Client: A lysine stands out among the greasy side chains on my target's helices. The target is a helix-turn-helix family protein from Clostridium, possibly just one domain: MNYGAKIKLERKKKGLTQKQLAKQLGKSESIIRKYESGNVIPSIEMYEKIANILDVPIDKIMVLPEQEKTEIDSFEIIYDFIEKYFNLYNQQHLIEKIPFPEQMELALNIKNILHNKIEKLTEFIEQN

My starting design is a 64-residue minibinder: SDDGPDTPEDEIELLELMIELIDKLLMLPPEEAFEYGMRVRDEYRRTGSIKRTIKAAKEVLKEI

Predicted complex (target, then binder):
């Protein structure tokens, strides 16, 4: 799934152009285009600002990066999380690079993916 | 079930262990968390075996 597709959908429902949304965010139209194409993933703070402008709950526009991968291999999603999270932290002693709220949000997103997989497997076992 | 091919029940067990592992790794110093997480990942990537990965995850959880 394109990570920016929900932003684009809700922006269009609100009747805003990319330029108008960028103006309200104090950002360039180029960055909005990159958000909507999925080339740049907004921070949690930026998602909150966009959601407020579009007058929607944040979960209406925020897509978990690994949602489509869940149907391929849940274990790779877990291990991608561990590798990216802890490698980024360890690269240059940049402890401040991953703020605690973003760490918790990422961990919660991953746990939700795992719980959904468990539910699907449980249903499969109960049917067979 | 130490014997035989991986089952859907094994997948569920590993997923539950990975949820617990995530919670515990977030409470550790990042360098230790990285090493523990990599032990479990490396076992899965090396073997492709859910049963072996369950054993690795249980070992890591006991050490934490």
């Amino acid at each position: 799934m394109n990570y920016g597709a929900k932003i684009k959908l809700e922006r269009k429902k609100k009747g805003l152009t990319q330029k108008q949304l960028a103006k309200q965010l104090g950002k360039s139209e180029s960055i909005i285009r990159k958000y909507e194409s999925g080339n740049v993933i907004p921070s949690i703070e930026m998602y909150e600002k966009i959601a407020n402008i579009l007058d929607v709950p944040i979960d209406k526009i925020m897509v978990l990066p690994e949602q489509e991968k869940t149907e391929i291999d849940s274990f790779e999603i877990i291990y991608d999380f561990i590798e990216k999270y802890f490698n980024l932290y360890n690269q240059q002693h940049l402890i401040e690079k991953i703020p605690f709220p973003e760490q918790m949000e990422l961990a919660l997103n991953i746990k939700n993916i795992l719980h959904n997989k468990i539910e699907k497997l449980t249903e499969f076992i109960e049917q067979n | 079930s130490d014997d035989g091919p991986d089952t859907p029940e094994d997948e569920i067990e590993l997923l539950e262990l990975m949820i617990e592992l995530i919670d515990k790794l977030l409470m550790l110093p990042p360098e230790e968390a990285f090493e523990y997480g990599m032990r479990v990942r490396d076992e899965y990537r090396r073997t492709g075996s859910i049963k072996r990965t369950i054993k690795a995850a249980k070992e890591v959880l006991k050490e934490i």

Consultant: Every structure and binding verdict here is computed, not measured. That lysine, target K111, forms a salt bridge with binder D23. The binder's first helix runs along target L114, I118 and L121, while its second covers target Y79 and F86. Each mutant builds on the reference, the best design so far.

Client: Real talk, is I22A+L26I+R41K bad news for binding?

Consultant: Yes, predicted binding suffers badly, with no reliable pose. Binder I22 met target K111, L26 met target Y85, and R41 paired with target E83. Alanine may leave a hole, but the mutations can't be judged separately.

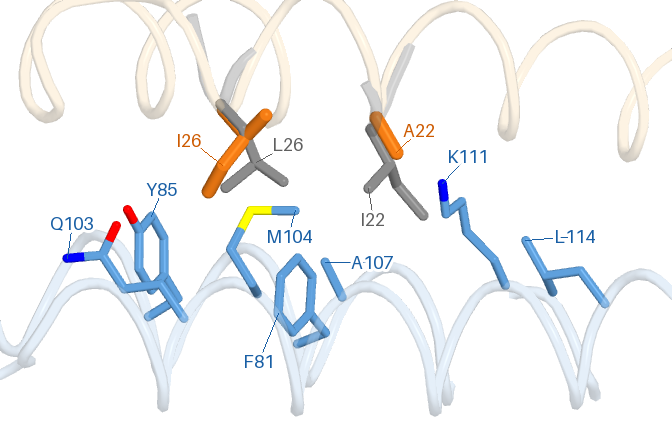
L26I and I22A overlaid on the reference pose near target Y85 and K111, with old side chains gray, new ones orange and target residues blue. Each close-up shows one of several predicted models, with close polar atoms joined by dashes; the text goes by what most predictions agree on, which may be fewer bonds.

Client: In the model, does L15I+E31M tighten or loosen the complex?

Consultant: Neither; it's about unchanged. Binder I15 trades target F75 for L114 while keeping K117 and I118, apparently an even exchange. Position 31 loses only a faint touch.

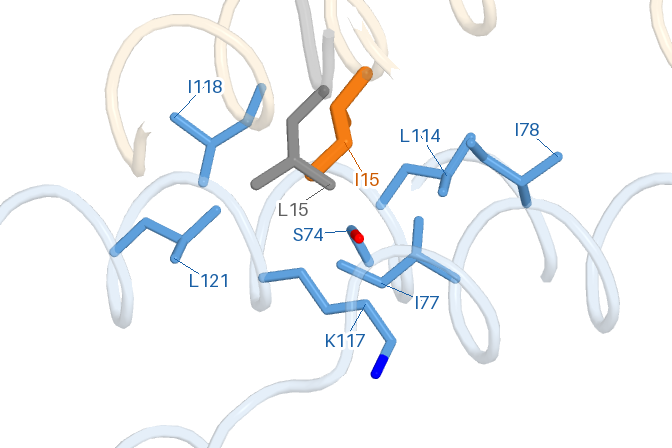
L15I near target L114, K117 and I118.

Client: Does P8E+L15F+D23Q retain, exceed or fall short of the reference's binding?

Consultant: It's predicted to fall far short, with no trustworthy placement. Glutamate puts charge where proline met greasy target F124 and I125, phenylalanine enlarges position 15, and glutamine can't form the salt bridge to target K111. Any could contribute.

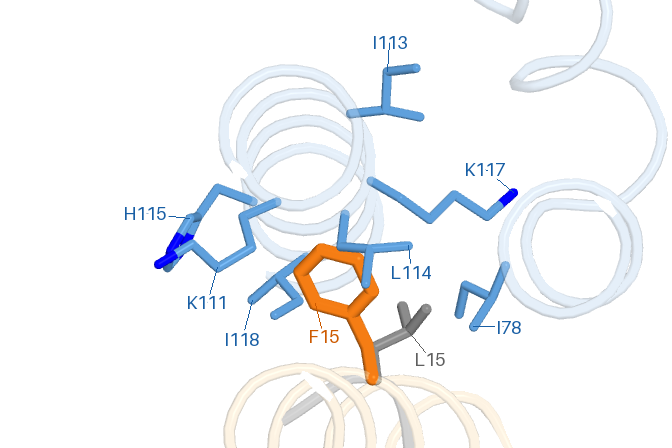
L15F overlaid on the reference pose near target L114 and I118.

Client: What's your estimate for L15Q+F34I+V40M?

Consultant: It likely impairs binding severely; the model finds no convincing complex. Polar glutamine may suit target F75 and I118 poorly, but the binder also loses its ring against target F86 and lengthens the side chain beside Y79.

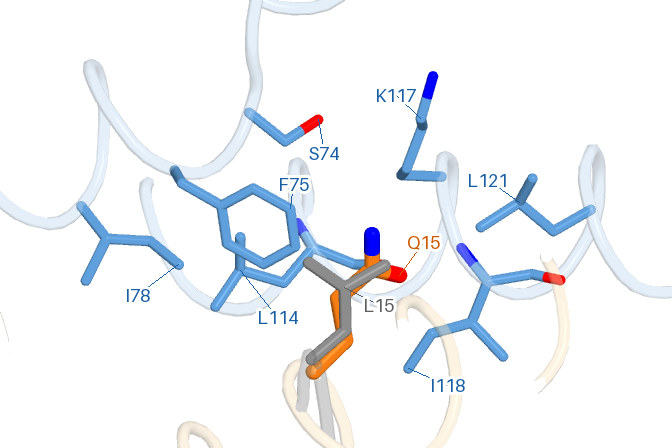
L15Q overlaid on the reference pose near target F75 and I118.

Client: How does L15Y+L26F affect recognition?

Consultant: Predicted recognition looks essentially the same. Binder Y15 adds target L114 and L121 to leucine's contacts, and F26 moves from target Y85 to Q103 and M104. The rings fit, without a net benefit.

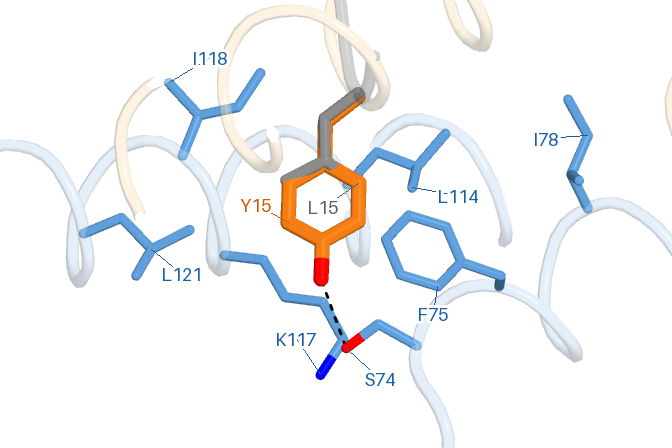
L15Y near target F75, L114 and L121.

Client: Would you call E31N+Y44F a stronger or weaker binder?

Consultant: Neither, by prediction. Binder F44 keeps target F75 but lets go of Y79, and N31 makes no lasting contact. The tyrosine hydroxyl seems dispensable at this stage.

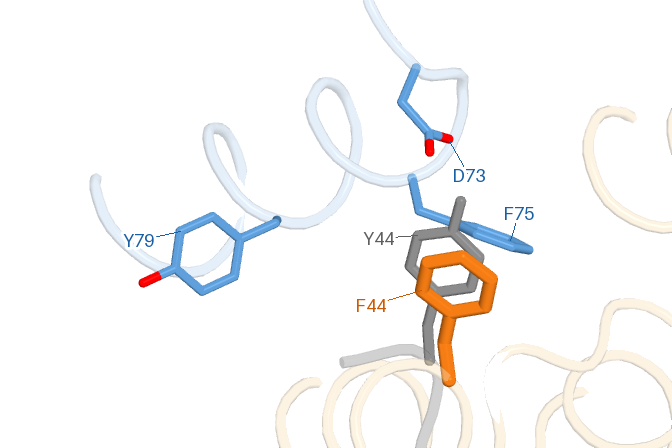
Y44F near target F75 and Y79.

Client: Is E16Y+M27F bad news?

Consultant: No, predicted binding rises, making this the reference. Binder Y16 rests on target I118, which glutamate only grazed, and F27 reaches target F100, where methionine had no steady partner. Covering more hydrophobic surface plausibly outweighs binder L26 leaving target Y85.

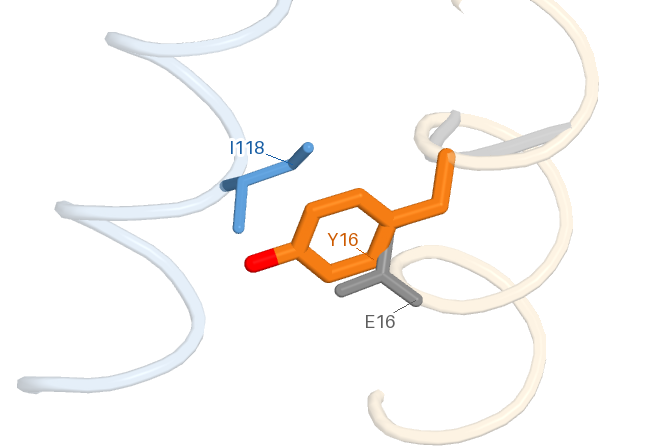
E16Y beside target I118, with the old binder overlaid on the new pose.

Client: Does M18L+R41N tighten or loosen things?

Consultant: The modelled complex holds about as before, so neither mutation is kept. Binder L18 still meets target I78. N41 stays against target Y79 but gives up the bridge to E83, while binder F34 gains target N90.

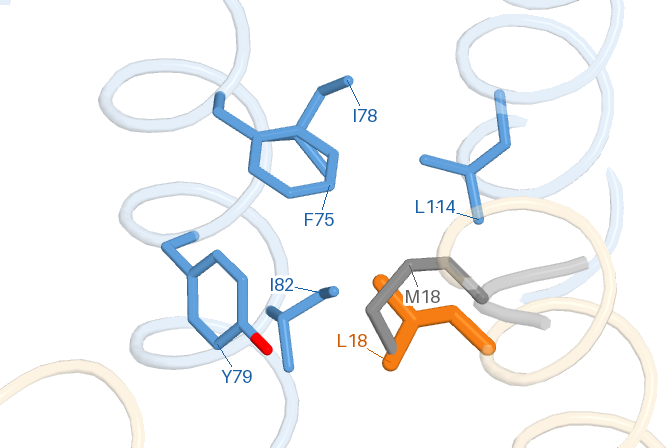
M18L near target I78 and Y79.

Client: How does P8L+M18L+L25A measure up to the reference?

Consultant: It exceeds it in the prediction and replaces it. Binder L8 adds target F124 to I125, L18 switches from target I78 to I82, and A25 still touches target F86. The pose shifts, bringing binder L21 onto target F86 and I22 onto Y85. Trimming position 25 may permit that reseating, though no mutant isolates it.

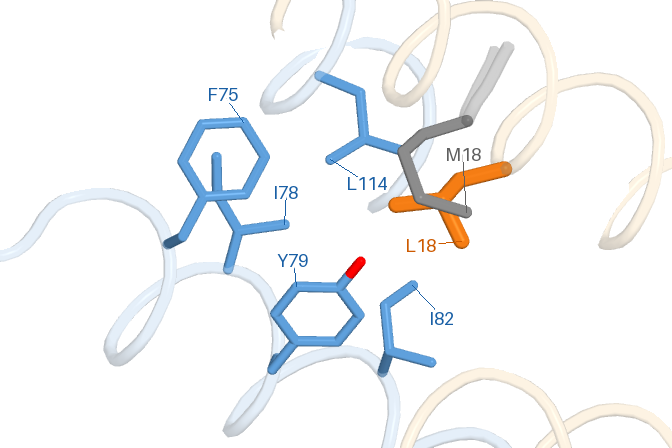
M18L near target I78 and I82.

Client: Would I22Y+D23W+A25Y improve, impair or maintain binding?

Consultant: It likely impairs it greatly, leaving no dependable pose. Binder I22 was nestled among target Y85, F86, A107, I110 and K111. Large rings here and at 25 probably crowd the interface, and tryptophan removes the salt bridge.

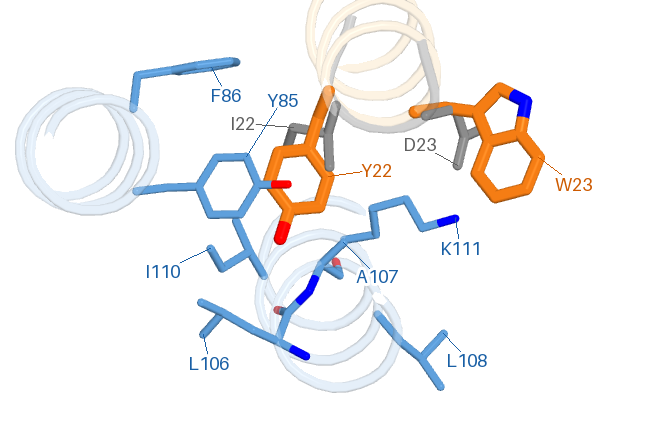
I22Y and D23W overlaid on the reference pose near target Y85, F86 and K111.

Client: Help me understand recognition with E9N+L18S+P30R.

Consultant: It suffers heavily in the model, which can't place the binder with confidence. Binder E9 lay against target I125. Serine withdraws greasy bulk from target I82, and arginine replaces a compact proline against target Y89, Q92 and I95; either might be costly.

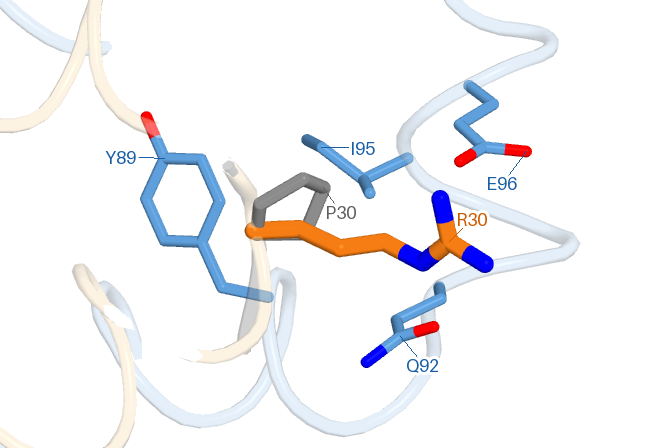
P30R overlaid on the reference pose near target Y89, Q92 and I95.

Client: Is I12L+D23E stronger or weaker?

Consultant: Far weaker, computationally, with no credible pose. Both mutations are conservative, so the contacts explain little. Shape against target L121 or exact reach to target K111 may matter.

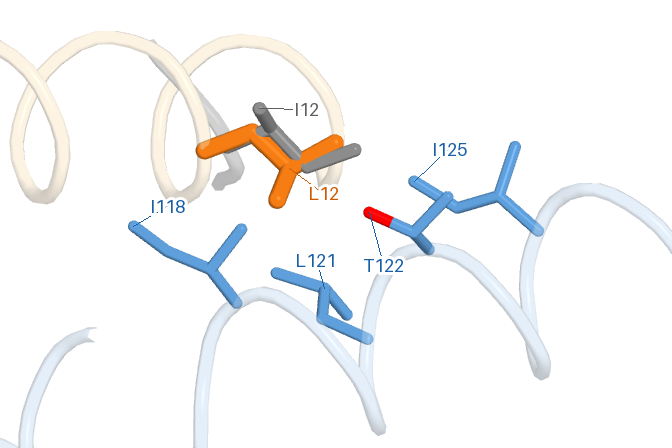
I12L near target I118 and L121.

Client: Does F34W+Y44R spell trouble?

Consultant: Yes, predicted binding suffers. Binder W34 keeps target N90 but exchanges N87 and Y89 for F86. R44 merely brushes target F75 and E76, whereas tyrosine lay against F75 and Y79. Losing that aromatic packing is a plausible cost.

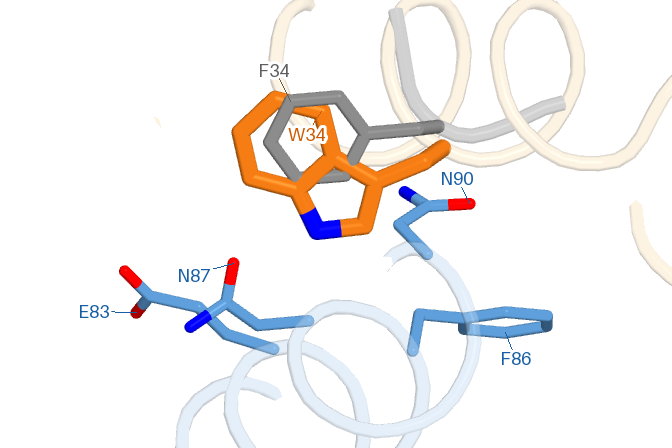
F34W near target F86, N87 and N90, with the old binder overlaid on the new pose.

Client: Tighter or looser with K55R+K62R?

Consultant: The modelled complex tightens, and this becomes the reference. Neither position, both on the binder's third helix, holds any steady target contact. Backbone hydrogen bonds appear between binder V40 and R41 and target Y79, but how the arginines would cause that is unclear.

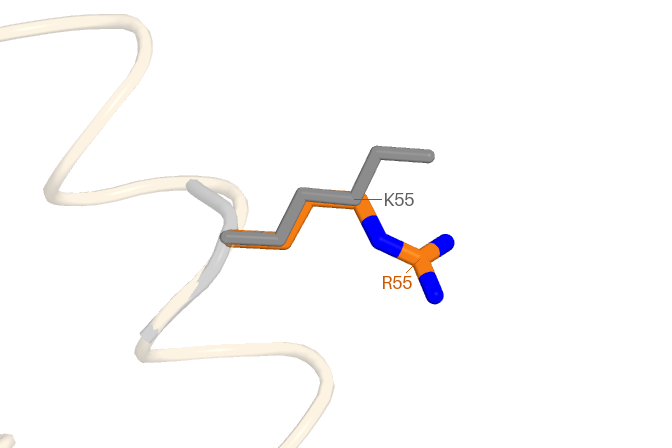
K55R, with no target residue close enough to draw.

Client: Does L15Y+V40Q+Y44N match the reference?

Consultant: It's predicted to fall far short. Binder Q40 loses the bond to target Y79, N44 abandons target F75, E76 and Y79, and Y15 exchanges F75 for L114. The pose shifts, pulling binder I22 off target Y85 and F86. L15Y was tolerated earlier, so I suspect the second-helix mutations.

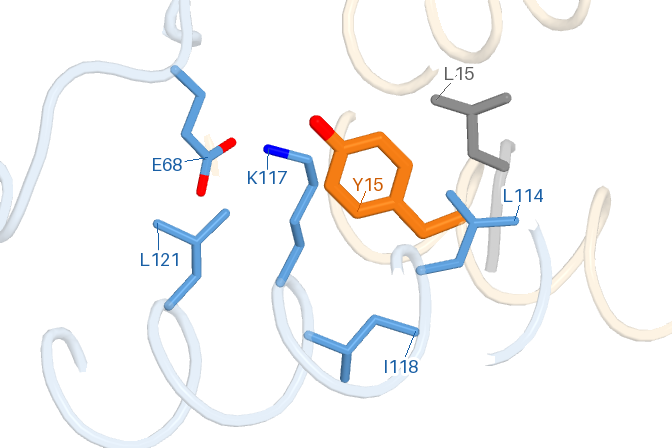
L15Y near target L114, K117 and I118, with the old binder overlaid on the new pose.

Client: Your estimate for D23L+L26F?

Consultant: It likely impairs binding sharply, and no pose is reliable. Leucine can't pair with the charge of target K111, and phenylalanine enlarges a side chain now enclosed by target F100, Q103, M104 and A107.

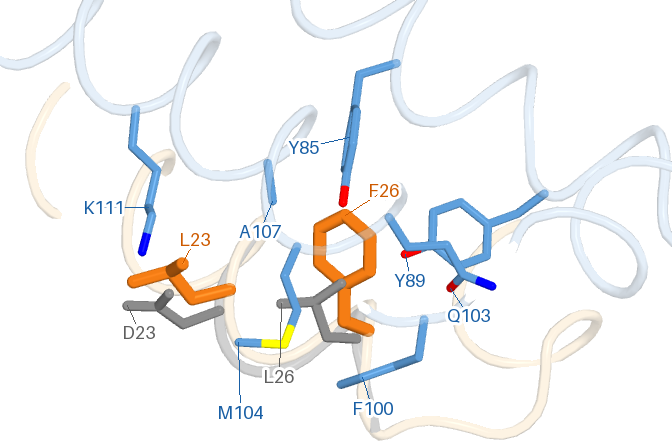
L26F and D23L overlaid on the reference pose near target F100, M104 and K111.

Client: What does L8F+L26F do to recognition?

Consultant: Predicted recognition suffers greatly. Binder F8 adds target L121 and F26 keeps leucine's partners, yet binder F27 loses target F100, M38 loses F86, and V40 loses its bond to Y79. L26F was tolerated before the reseating, so perhaps this fit has less room, or F8 is responsible.

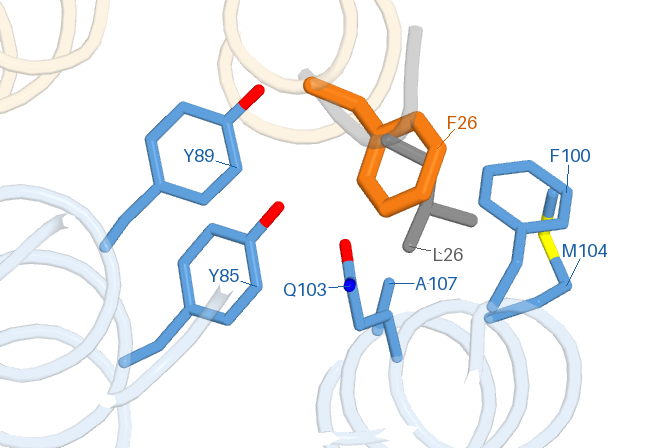
L26F near target F100, Q103, M104 and A107.

Client: Would E31Q+E35R+R41N be stronger or weaker?

Consultant: Stronger, by prediction, so it takes over as the reference. Binder Q31 hydrogen-bonds to target Q92, which glutamate only skimmed. N41 gives up the bridge to target E83 but hydrogen-bonds to Y79, and R35 has no steady partner. Well-placed amides may help, although R41N brought no gain alongside M18L.

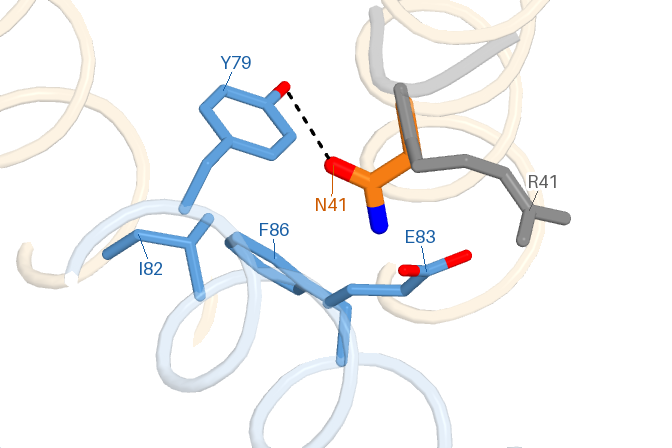
R41N near target Y79 and E83.

Client: Is L26I+N41H bad news for binding?

Consultant: Yes, computed binding drops. Binder I26 only grazes target F100, M104 and A107, where leucine sat snugly, perhaps because it branches closer to the backbone. H41 moves its hydrogen bond from target Y79 to E83, and binder L18 loses target I82.

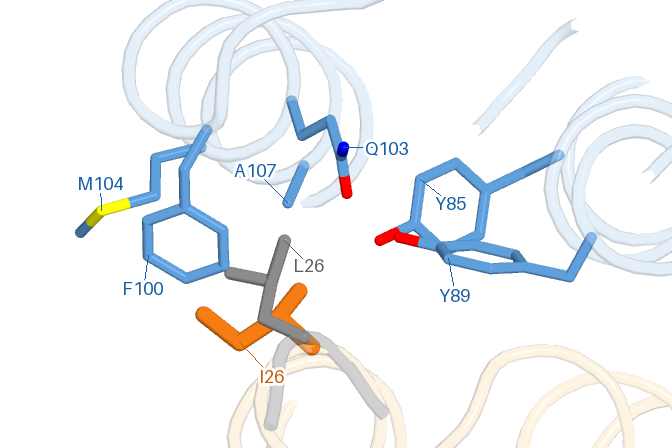
L26I near target F100, M104 and A107.

Client: Which design comes out best overall?

Consultant: The one carrying P8L+E16Y+M18L+L25A+M27F+E31Q+E35R+R41N+K55R+K62R, predicted to bind far better than the start, with a confident interface: SDDGPDTLEDEIELLYLLIELIDKALFLPPQEAFRYGMRVNDEYRRTGSIKRTIRAAKEVLREI

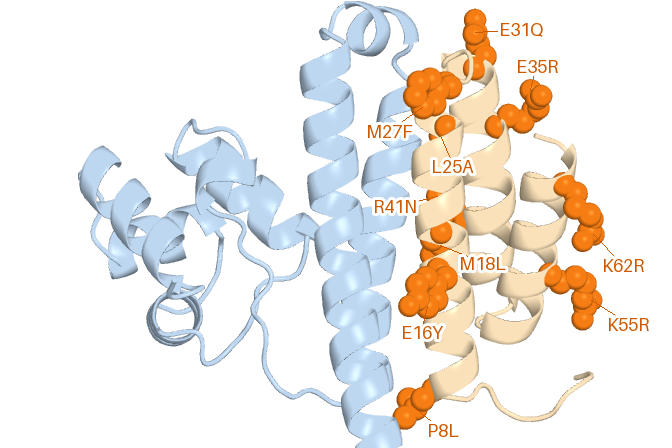
The final complex, with the target pale blue, the binder pale orange and side chains that differ from the start as orange spheres.

Client: So what does this target want?

Consultant: The predictions favor a long hydrophobic stripe on the binder's first helix. L8 and I12 cover target L121, F124 and I125; L15 and I19 flank target L114; and L18 meets target I82. I22 and L26 fill the stretch from target Y85 to A107, with a small residue at binder position 25. Rings suit binder positions 16 and 27, against target I118 and F100.

On the second helix, they favor P30 against target I95, F34 against Y89, and an aromatic at 44 against F75. Polar pairings complete the fit: binder D23 with target K111, Q31 with Q92, N41 with Y79, and R45 with E76, D80 and E83.

They argue against crowding binder positions 22, 25 and 26, putting polar residues in the stripe, or replacing D23. Those warnings come from combined mutations, so each is an inference.